# Designing a nanobody against a primase/polymerase domain protein

The target is a DNA primase/polymerase bifunctional N-terminal domain-containing protein, possibly just one domain of it.

Target sequence: MRSRTAWVRCDGKRPITLAGAPASSTDPGTWSGWSQVRRATAGDGFGTMLGDGLGCWDLDHFDDQGARAFIDRIDEPIIFAERSVSGHGFHIFVRTDEAPGRRTGNIEFYSRHRFIRVTGDQFV

Starting nanobody, numbered sequentially: QVQLQESGGGLVQAGGSLRLSCAVSGSSVPLFNMDWYRQAPGKQRELVASLSFNGGTNYADSVKGRFTITRDNAKNTVYLQMNSLKPEDTAVYYCHAKDILAPFRGEDGNYWGQGTQVTVSS

Predicted structure:
């Protein structure tokens, strides 16, 4: 994940460039490297753009047991799992081919053209 | 393969209590929405209680305050505690599960037990 040039700053869940202009999940020209976003101070956080083999399961209103059971049942190779900003959800980053996003109930799955705010609050 | 097995039914006097169990095998209970249904002779099957994967509960009006649905994740089992039983609670009780991951796998994800008889005598 860190080696990708698909990182951005953000305000809440709104992606922005290092300079604070709007960033686009479909325009790589608005993206930066990991080291750049970690040093930058624009906005209140940072995140990553999905695609090119990086996908994310976005779980909402799951407890720790549910998230653990979910991780045990998915087939994609897991890169990183974290708690979301709200503390009521989880992001499970995986290796997967690009496909249209899908949502059913409390589960969303994206593998392209989507911004995910990254917390770094690792869930093991 | 996911299978549901009910137990705990039987004959009980009005005012008594029973606890039904639904043991789930082949997958984890934490990722299922779980329900209890019942069907009395000559009547349609009706929802009695539901327990969503994240803990939300819902009850039929006829059983509110008397019945409680719970789960024990360590035992992979869902329970229906039935108190203050009435003759009109007499029915076959069915456990039902909906796997919340199933839509992402192109699966139906609905599973039913075979049912357990509850008979409440006056």
């Amino acid at each position: 994940m860190r080696s990708r040039t698909a990182w951005v700053r953000c305000d809440g869940k709104r992606p922005i460039t290092l300079a604070g202009a709007p960033a686009s999940s479909t325009d790589p020209g608005t993206w930066s490297g990991w080291s750049q976003v970690r040093r930058a101070t624009a906005g209140d956080g940072f995140g990553t753009m999905l695609g090119d083999g990086l996908g994310c399961w976005d779980l909402d209103h799951f407890d720790d047991q549910g998230a653990r059971a979910f991780i045990d049942r998915i087939d994609e190779p897991i890169i990183f799992a974290e708690r979301s900003v709200s503390g009521h959800g989880f992001h499970i980053f995986v290796r997967t081919d690009e496909a249209p996003g899908r949502r059913t109930g409390n589960i969303e799955f994206y593998s392209r053209h989507r911004f995910i705010r990254v917390t770094g609050d690792q869930f093991v | 393969q996911v299978q549901l097995q009910e137990s705990g039914g039987g004959l009980v006097q009005a005012g008594g209590s029973l606890r039904l169990s639904c043991a789930v095998s082949g997958s984890s209970v934490p990722l299922f929405n779980m329900d209890w249904y019942r069907q009395a002779p000559g009547k349609q099957r009706e929802l009695v209680a539901s327990l969503s994967f994240n803990g939300g509960t819902n009850y039929a009006d006829s059983v509110k305050g008397r019945f409680t649905i719970t789960r024990d994740n360590a035992k992979n089992t869902v329970y229906l505690q039935m108190n203050s039983l009435k003759p009109e609670d007499t029915a076959v009780y069915y456990c039902h599960a909906k796997d919340i991951l199933a839509p992402f796998r192109g699966e139906d994800g609905n599973y039913w037990g075979q049912g357990t008889q509850v008979t409440v005598s006056s």

All structures here are computed, and every change in binding reflects a model's prediction of the interface rather than a measurement.

## The target helix and nearby strands

The first mutant is Leu31Ile + Asp99Ser + Arg105Tyr + Asn110Gly, and its predicted affinity falls sharply. In the starting binder, Leu31 of CDR1 rests against the target's helical Ala69, Phe70 and Arg73. In CDR3, Asp99 forms a salt bridge with Arg73, Arg105 hydrogen-bonds to that residue's backbone, and Asn110 has no lasting contact. The mutant cannot be placed reliably, perhaps because it loses both polar anchors.

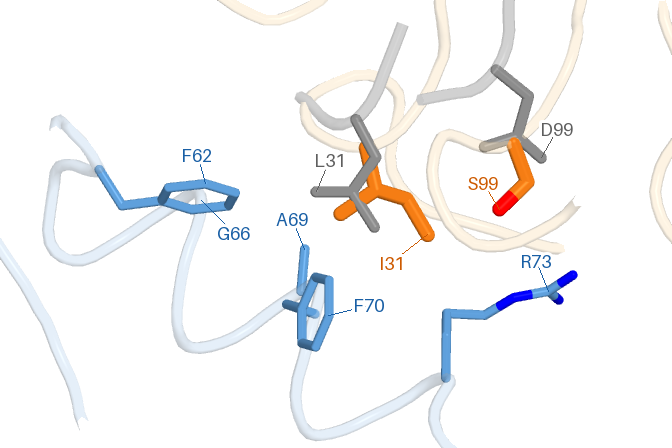
Leu31Ile and Asp99Ser near target Phe70 and Arg73, with old side chains gray, new ones orange and target residues blue. These views use one predicted model apiece and draw its polar contacts as dashes; the text goes by what most predictions agree on, which may be fewer bonds.

The Ser27Tyr + Phe32Tyr + Asn54His + Phe104Ile mutant is predicted to lose much of its affinity. The first three positions only graze the target, but the binder's Phe104 nestles among target Trp57, Arg102, Arg103, Thr104, Ile107 and Phe109. Isoleucine may fill this strand pocket poorly, though without a dependable pose that is a guess.

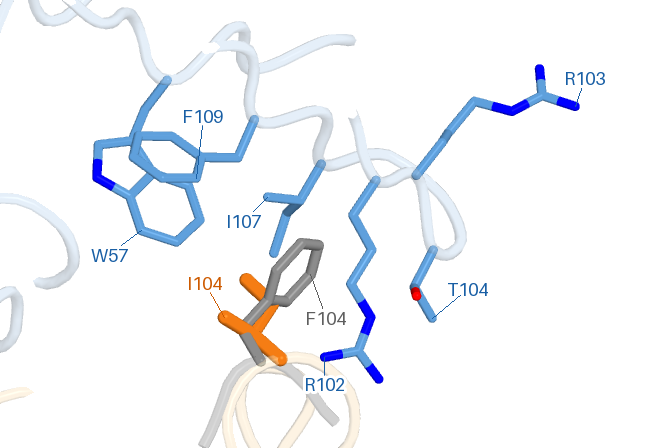
Phe104Ile laid onto the incumbent's pose, among target Trp57, Ile107 and Phe109.

Pro30Leu + Phe32Tyr + Asp99His + Asp108Ser performs far worse in the model than the incumbent, the best design so far. The binder's Pro30 and Phe32 only brush the helix, and Asp108 makes no steady contact. No convincing complex emerges, and one suspect is histidine's inability to replace Asp99's negative charge beside target Arg73.

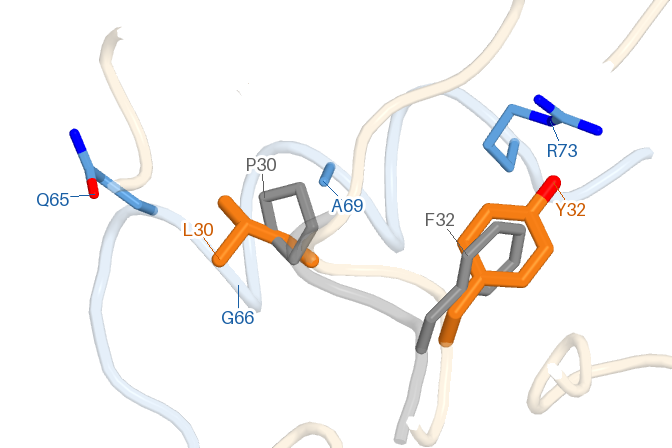
Pro30Leu and Phe32Tyr beside target Gln65, Ala69 and Arg73.

With Ser27Asp + Ile100Tyr + Leu101Glu + Phe104Met, predicted affinity drops steeply and the pose becomes uncertain. Besides the peripheral Ser27, this changes a run of hydrophobic CDR3 contacts: Ile100 against target Phe62 and Ile107, Leu101 against target Phe70 and Arg73, and Phe104 in the pocket. Burying a charged glutamate could be costly, but no substitution can be singled out.

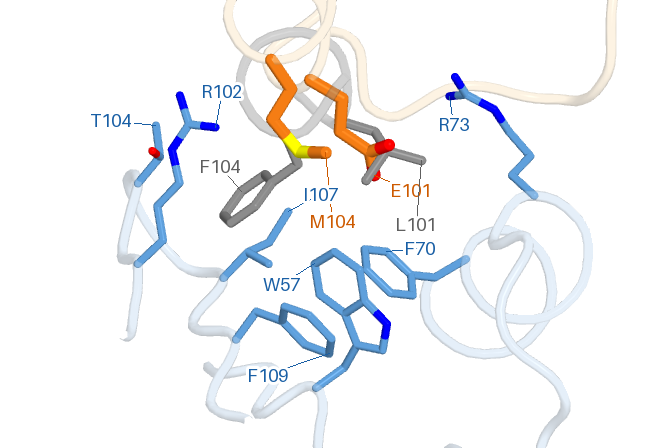
Phe104Met and Leu101Glu laid onto the incumbent's pose, near target Trp57, Phe70 and Arg73.

## The strand pocket and neighboring loops

The Asn54His + Phe104Tyr mutant is expected to bind much more weakly, and it has no reliable placement. Asn54 of CDR2 lightly touches target His61 and Asn106. Tyrosine keeps Phe104's ring but adds a hydroxyl that may lack a partner in the pocket; the histidine could also be responsible.

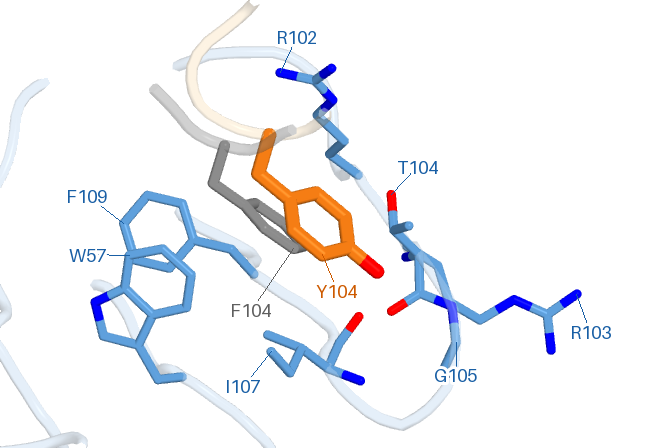
Phe104Tyr laid onto the incumbent's pose, among target Trp57, Ile107 and Phe109.

Against the target, Pro103Trp + Phe104Met is predicted to fall far short of the incumbent. The binder's Pro103 leans on target Thr104 and makes a backbone hydrogen bond to target Arg102. Replacing the rigid proline may unsettle the loop just as its pocket residue changes, which would account for the uncertain pose.

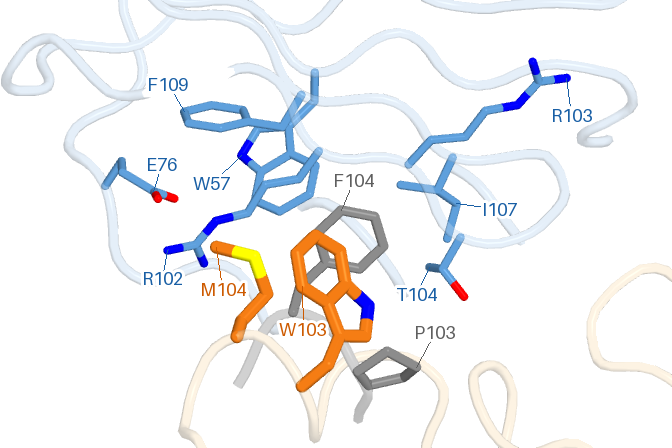
Phe104Met and Pro103Trp near target Trp57, Arg102 and Thr104.

For Phe53Tyr + Pro103Tyr, computed affinity worsens greatly, again without a trustworthy pose. Phe53 of CDR2 lies against the target's loop residues Phe62 and Asn106, where a hydroxyl might be awkward. The loss of Pro103 is an equally plausible cause.

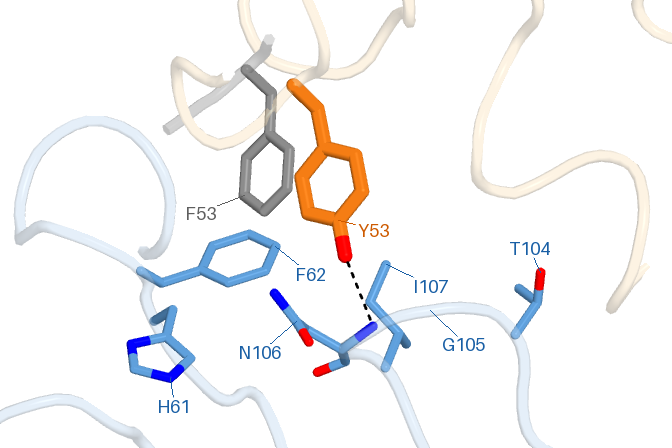
Phe53Tyr beside target His61, Phe62 and Asn106.

## Around the target's Phe70 and Arg73

The Leu31Trp + Arg105Tyr mutant loses a great deal of predicted affinity. Tryptophan may be too bulky for Leu31's place on the helix, and tyrosine may not reproduce Arg105's bond to the backbone of target Arg73. The model finds no clear arrangement that would distinguish these explanations.

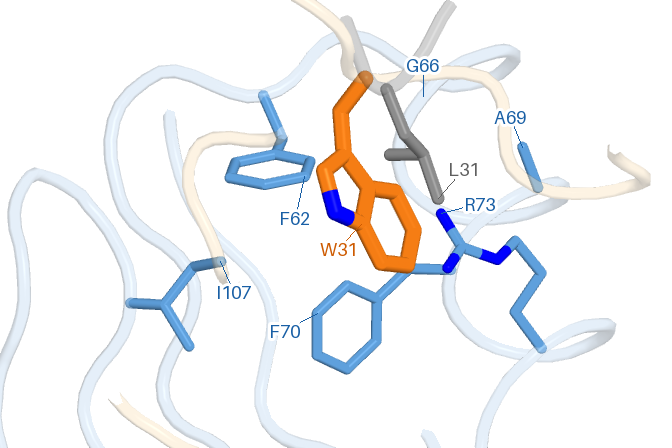
Leu31Trp laid onto the incumbent's pose, near target Ala69, Phe70 and Arg73.

Leu31Lys + Asp99Val fares much worse than the incumbent in the prediction. It puts a positive charge on a largely hydrophobic patch beside target Arg73 and removes the acid that paired with that arginine. Repulsion could explain why no pose is convincing.

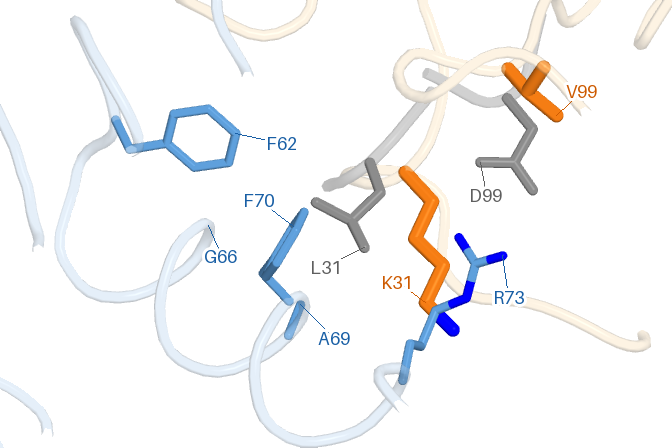
Leu31Lys and Asp99Val laid onto the incumbent's pose, near target Phe70 and Arg73.

Next is Leu101Gln alone, and predicted affinity improves. Like leucine, glutamine lies against target Phe70 and Arg73, but its amide adds hydrogen bonds to Arg73 and the Phe70 backbone. The binder's Arg105 also gains a salt bridge with target Asp75, and Leu31 shifts from target Arg73 to Gly66. The new bonds apparently outweigh the loss of framework Asn73's hydrogen bond to target Gln65 and Pro103's contact with target Thr104. This mutant becomes the incumbent.

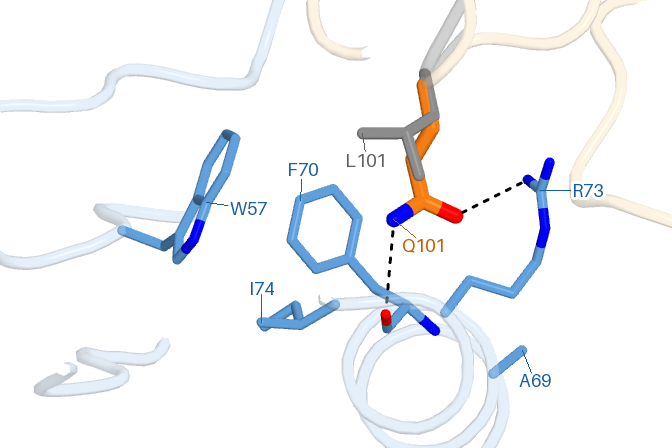
Leu101Gln beside target Phe70 and Arg73.

The Gln101Phe + Arg105Phe mutant is predicted to give up much of that affinity, and its placement is unreliable. Phenylalanine side chains can supply neither Gln101's hydrogen bonds nor Arg105's links to target Arg73 and Asp75. Gln101 stays.

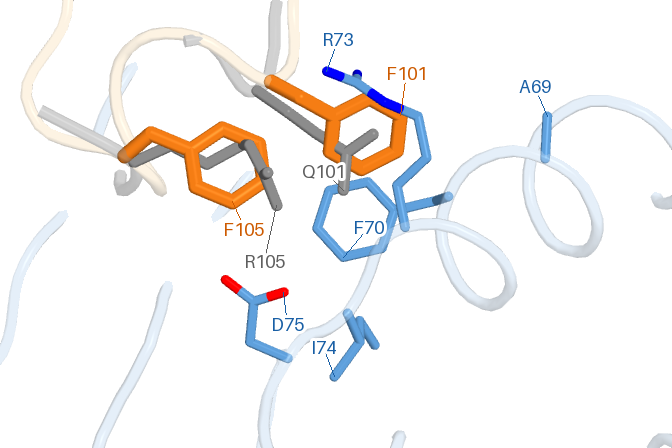
Gln101Phe and Arg105Phe laid onto the incumbent's pose, near target Phe70, Arg73 and Asp75.

## The CDR loops across the site

In the model, Phe53Met + Asn54Leu + Phe104Leu + Glu107Asp performs far below the incumbent, with no settled pose. The binder's Glu107 has no regular partner, but Asn54 hydrogen-bonds to the backbone of target His61 in the incumbent, which a leucine side chain cannot do. The rings against target Phe62 and in the pocket also disappear, so the causes may be several.

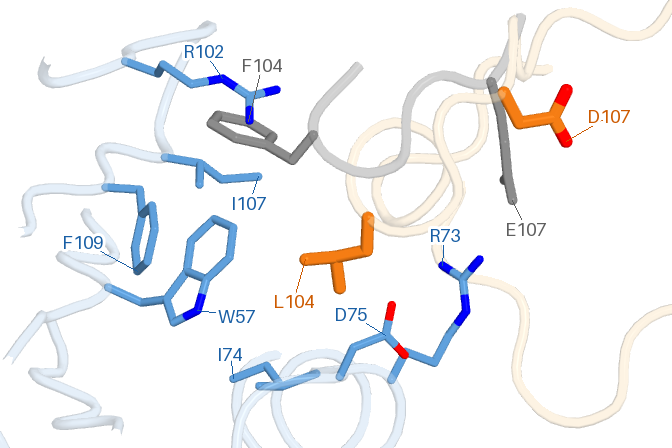
Phe104Leu and Glu107Asp laid onto the incumbent's pose, near target Trp57, Arg73 and Ile107.

With Pro30Val + Asn54Gln + Ile100Phe + Pro103Ser, predicted affinity declines sharply. Here the nanobody adopts a different pose. Phe100 meets target Trp34, Phe80 and Gly120 instead of Ile107, Gln54 bonds to the backbone of target Thr119 instead of His61, and Val30's backbone bonds to target Arg38. Ser103 only skims the surface, without proline's bond to target Arg102. The new contacts seem a poor exchange for the original site.

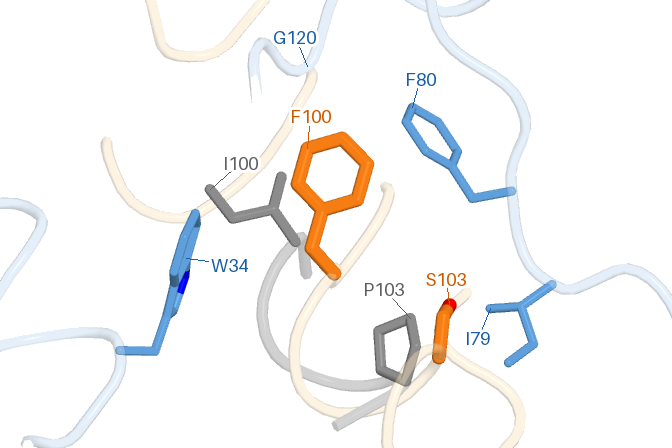
Ile100Phe and Pro103Ser with the old binder laid onto the new pose, near target Trp34, Ile79 and Phe80.

## The pocket and the helix edge

The Ser27Gly + Pro30Leu + Phe104Met + Gly106Tyr mutant gains predicted affinity and becomes the incumbent. Leu30 reaches target Gln65 and Ala69, where proline had no steady hold, and Tyr106 adds a contact with target Arg102. Met104 fills the pocket, regains target Arg103 and Phe109, and makes a backbone hydrogen bond to Arg102. Gly27 stays clear of the target.

The contacts lost with Leu101Gln return, while most of those it gained fade, although Gln101 still bonds to target Arg73. No substitution can take sole credit, but Pro30Leu and Phe104Met both appeared in earlier losing mutants, so those losses probably depended on their companions.

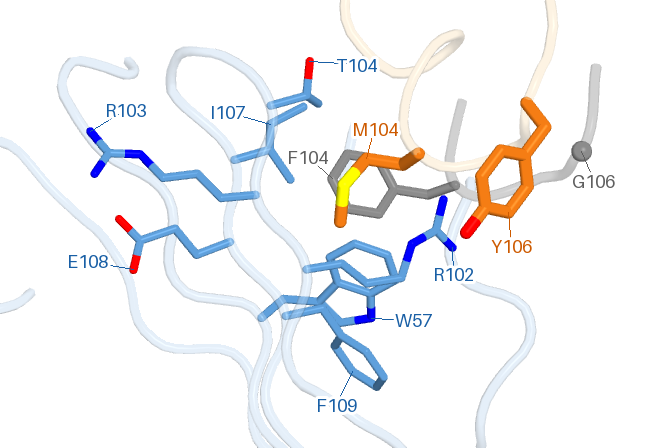
Phe104Met and Gly106Tyr near target Trp57, Arg102 and Phe109.

Against the target, Gln101Leu + Met104Trp is predicted to outperform the incumbent, and it takes over. Tryptophan keeps methionine's pocket neighbors and also reaches target Glu108, though the backbone bond from position 104 is gone. Leu101 still lies on target Phe70 and Arg73 but gives up the hydrogen bond, and Tyr106 loses touch with target Arg102. A fuller pocket is a plausible explanation, but the two substitutions are not tested separately.

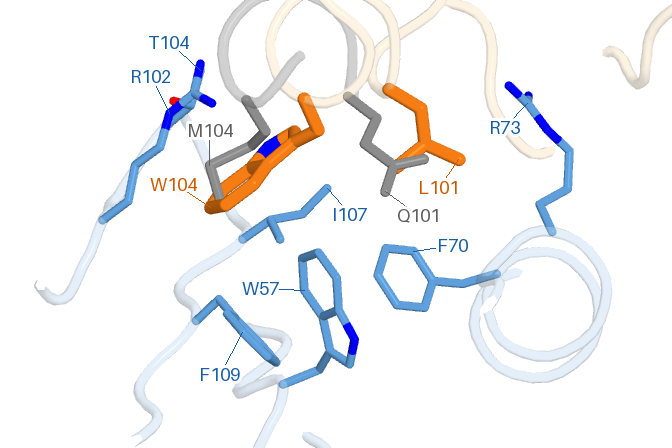
Met104Trp and Gln101Leu near target Trp57, Phe70, Arg73 and Phe109.

With Arg105Ser alone, predicted affinity falls heavily, so the arginine stays. Arg105 hydrogen-bonds to the backbone of target Arg73, whereas the short serine makes no lasting contact. That bond appears to be worth more than the cost of placing two positive charges close together. Losing this arginine may also have hurt the earlier mutants with tyrosine or phenylalanine here.

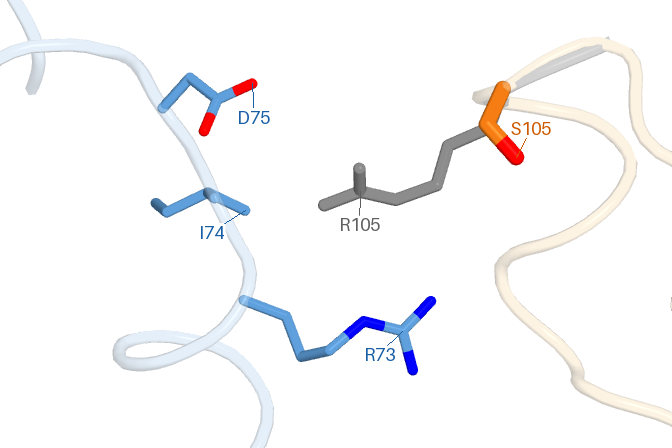
Arg105Ser near target Arg73, Ile74 and Asp75.

## The whole interface

The best design carries Ser27Gly + Pro30Leu + Phe104Trp + Gly106Tyr, with position 101 back to leucine. It is predicted to bind far better than the starting nanobody, and its modelled interface is confident.

Final sequence: QVQLQESGGGLVQAGGSLRLSCAVSGGSVLLFNMDWYRQAPGKQRELVASLSFNGGTNYADSVKGRFTITRDNAKNTVYLQMNSLKPEDTAVYYCHAKDILAPWRYEDGNYWGQGTQVTVSS

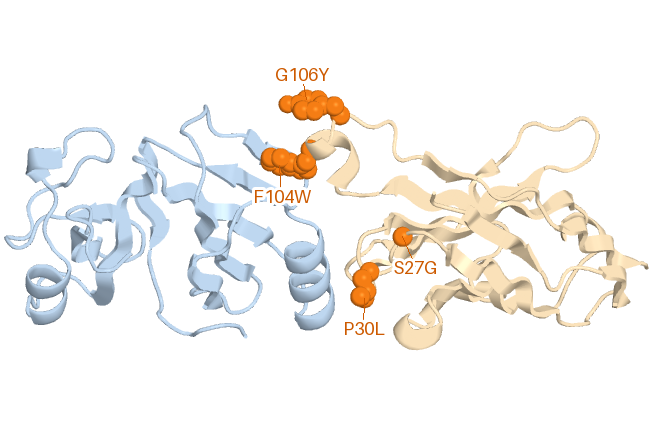
The final complex, with the target pale blue, the binder pale orange and side chains that differ from the start as orange spheres.

The predictions favor a large hydrophobic side chain at binder position 104, in the pocket around target Trp57, Ile107 and Phe109. Tryptophan features in the best design, and methionine can also serve. Along the helix, they favor leucines at binder positions 30 and 31, with leucine or glutamine at 101. Target Arg73 is best met by the binder's Asp99 for its charge and Arg105 for its backbone, the latter supported by a single substitution.

The favored designs also keep Phe53 and Ile100 against target Phe62, Pro103 beside the strand, and Asn54 and framework Asn73 as hydrogen-bond partners for target His61 and Gln65. The clearest thing to avoid is replacing Arg105. Removing Asp99 or Pro103, putting bulk or charge at 31, or using isoleucine, leucine or tyrosine at 104 also looks unfavorable, though each was tried only alongside other substitutions.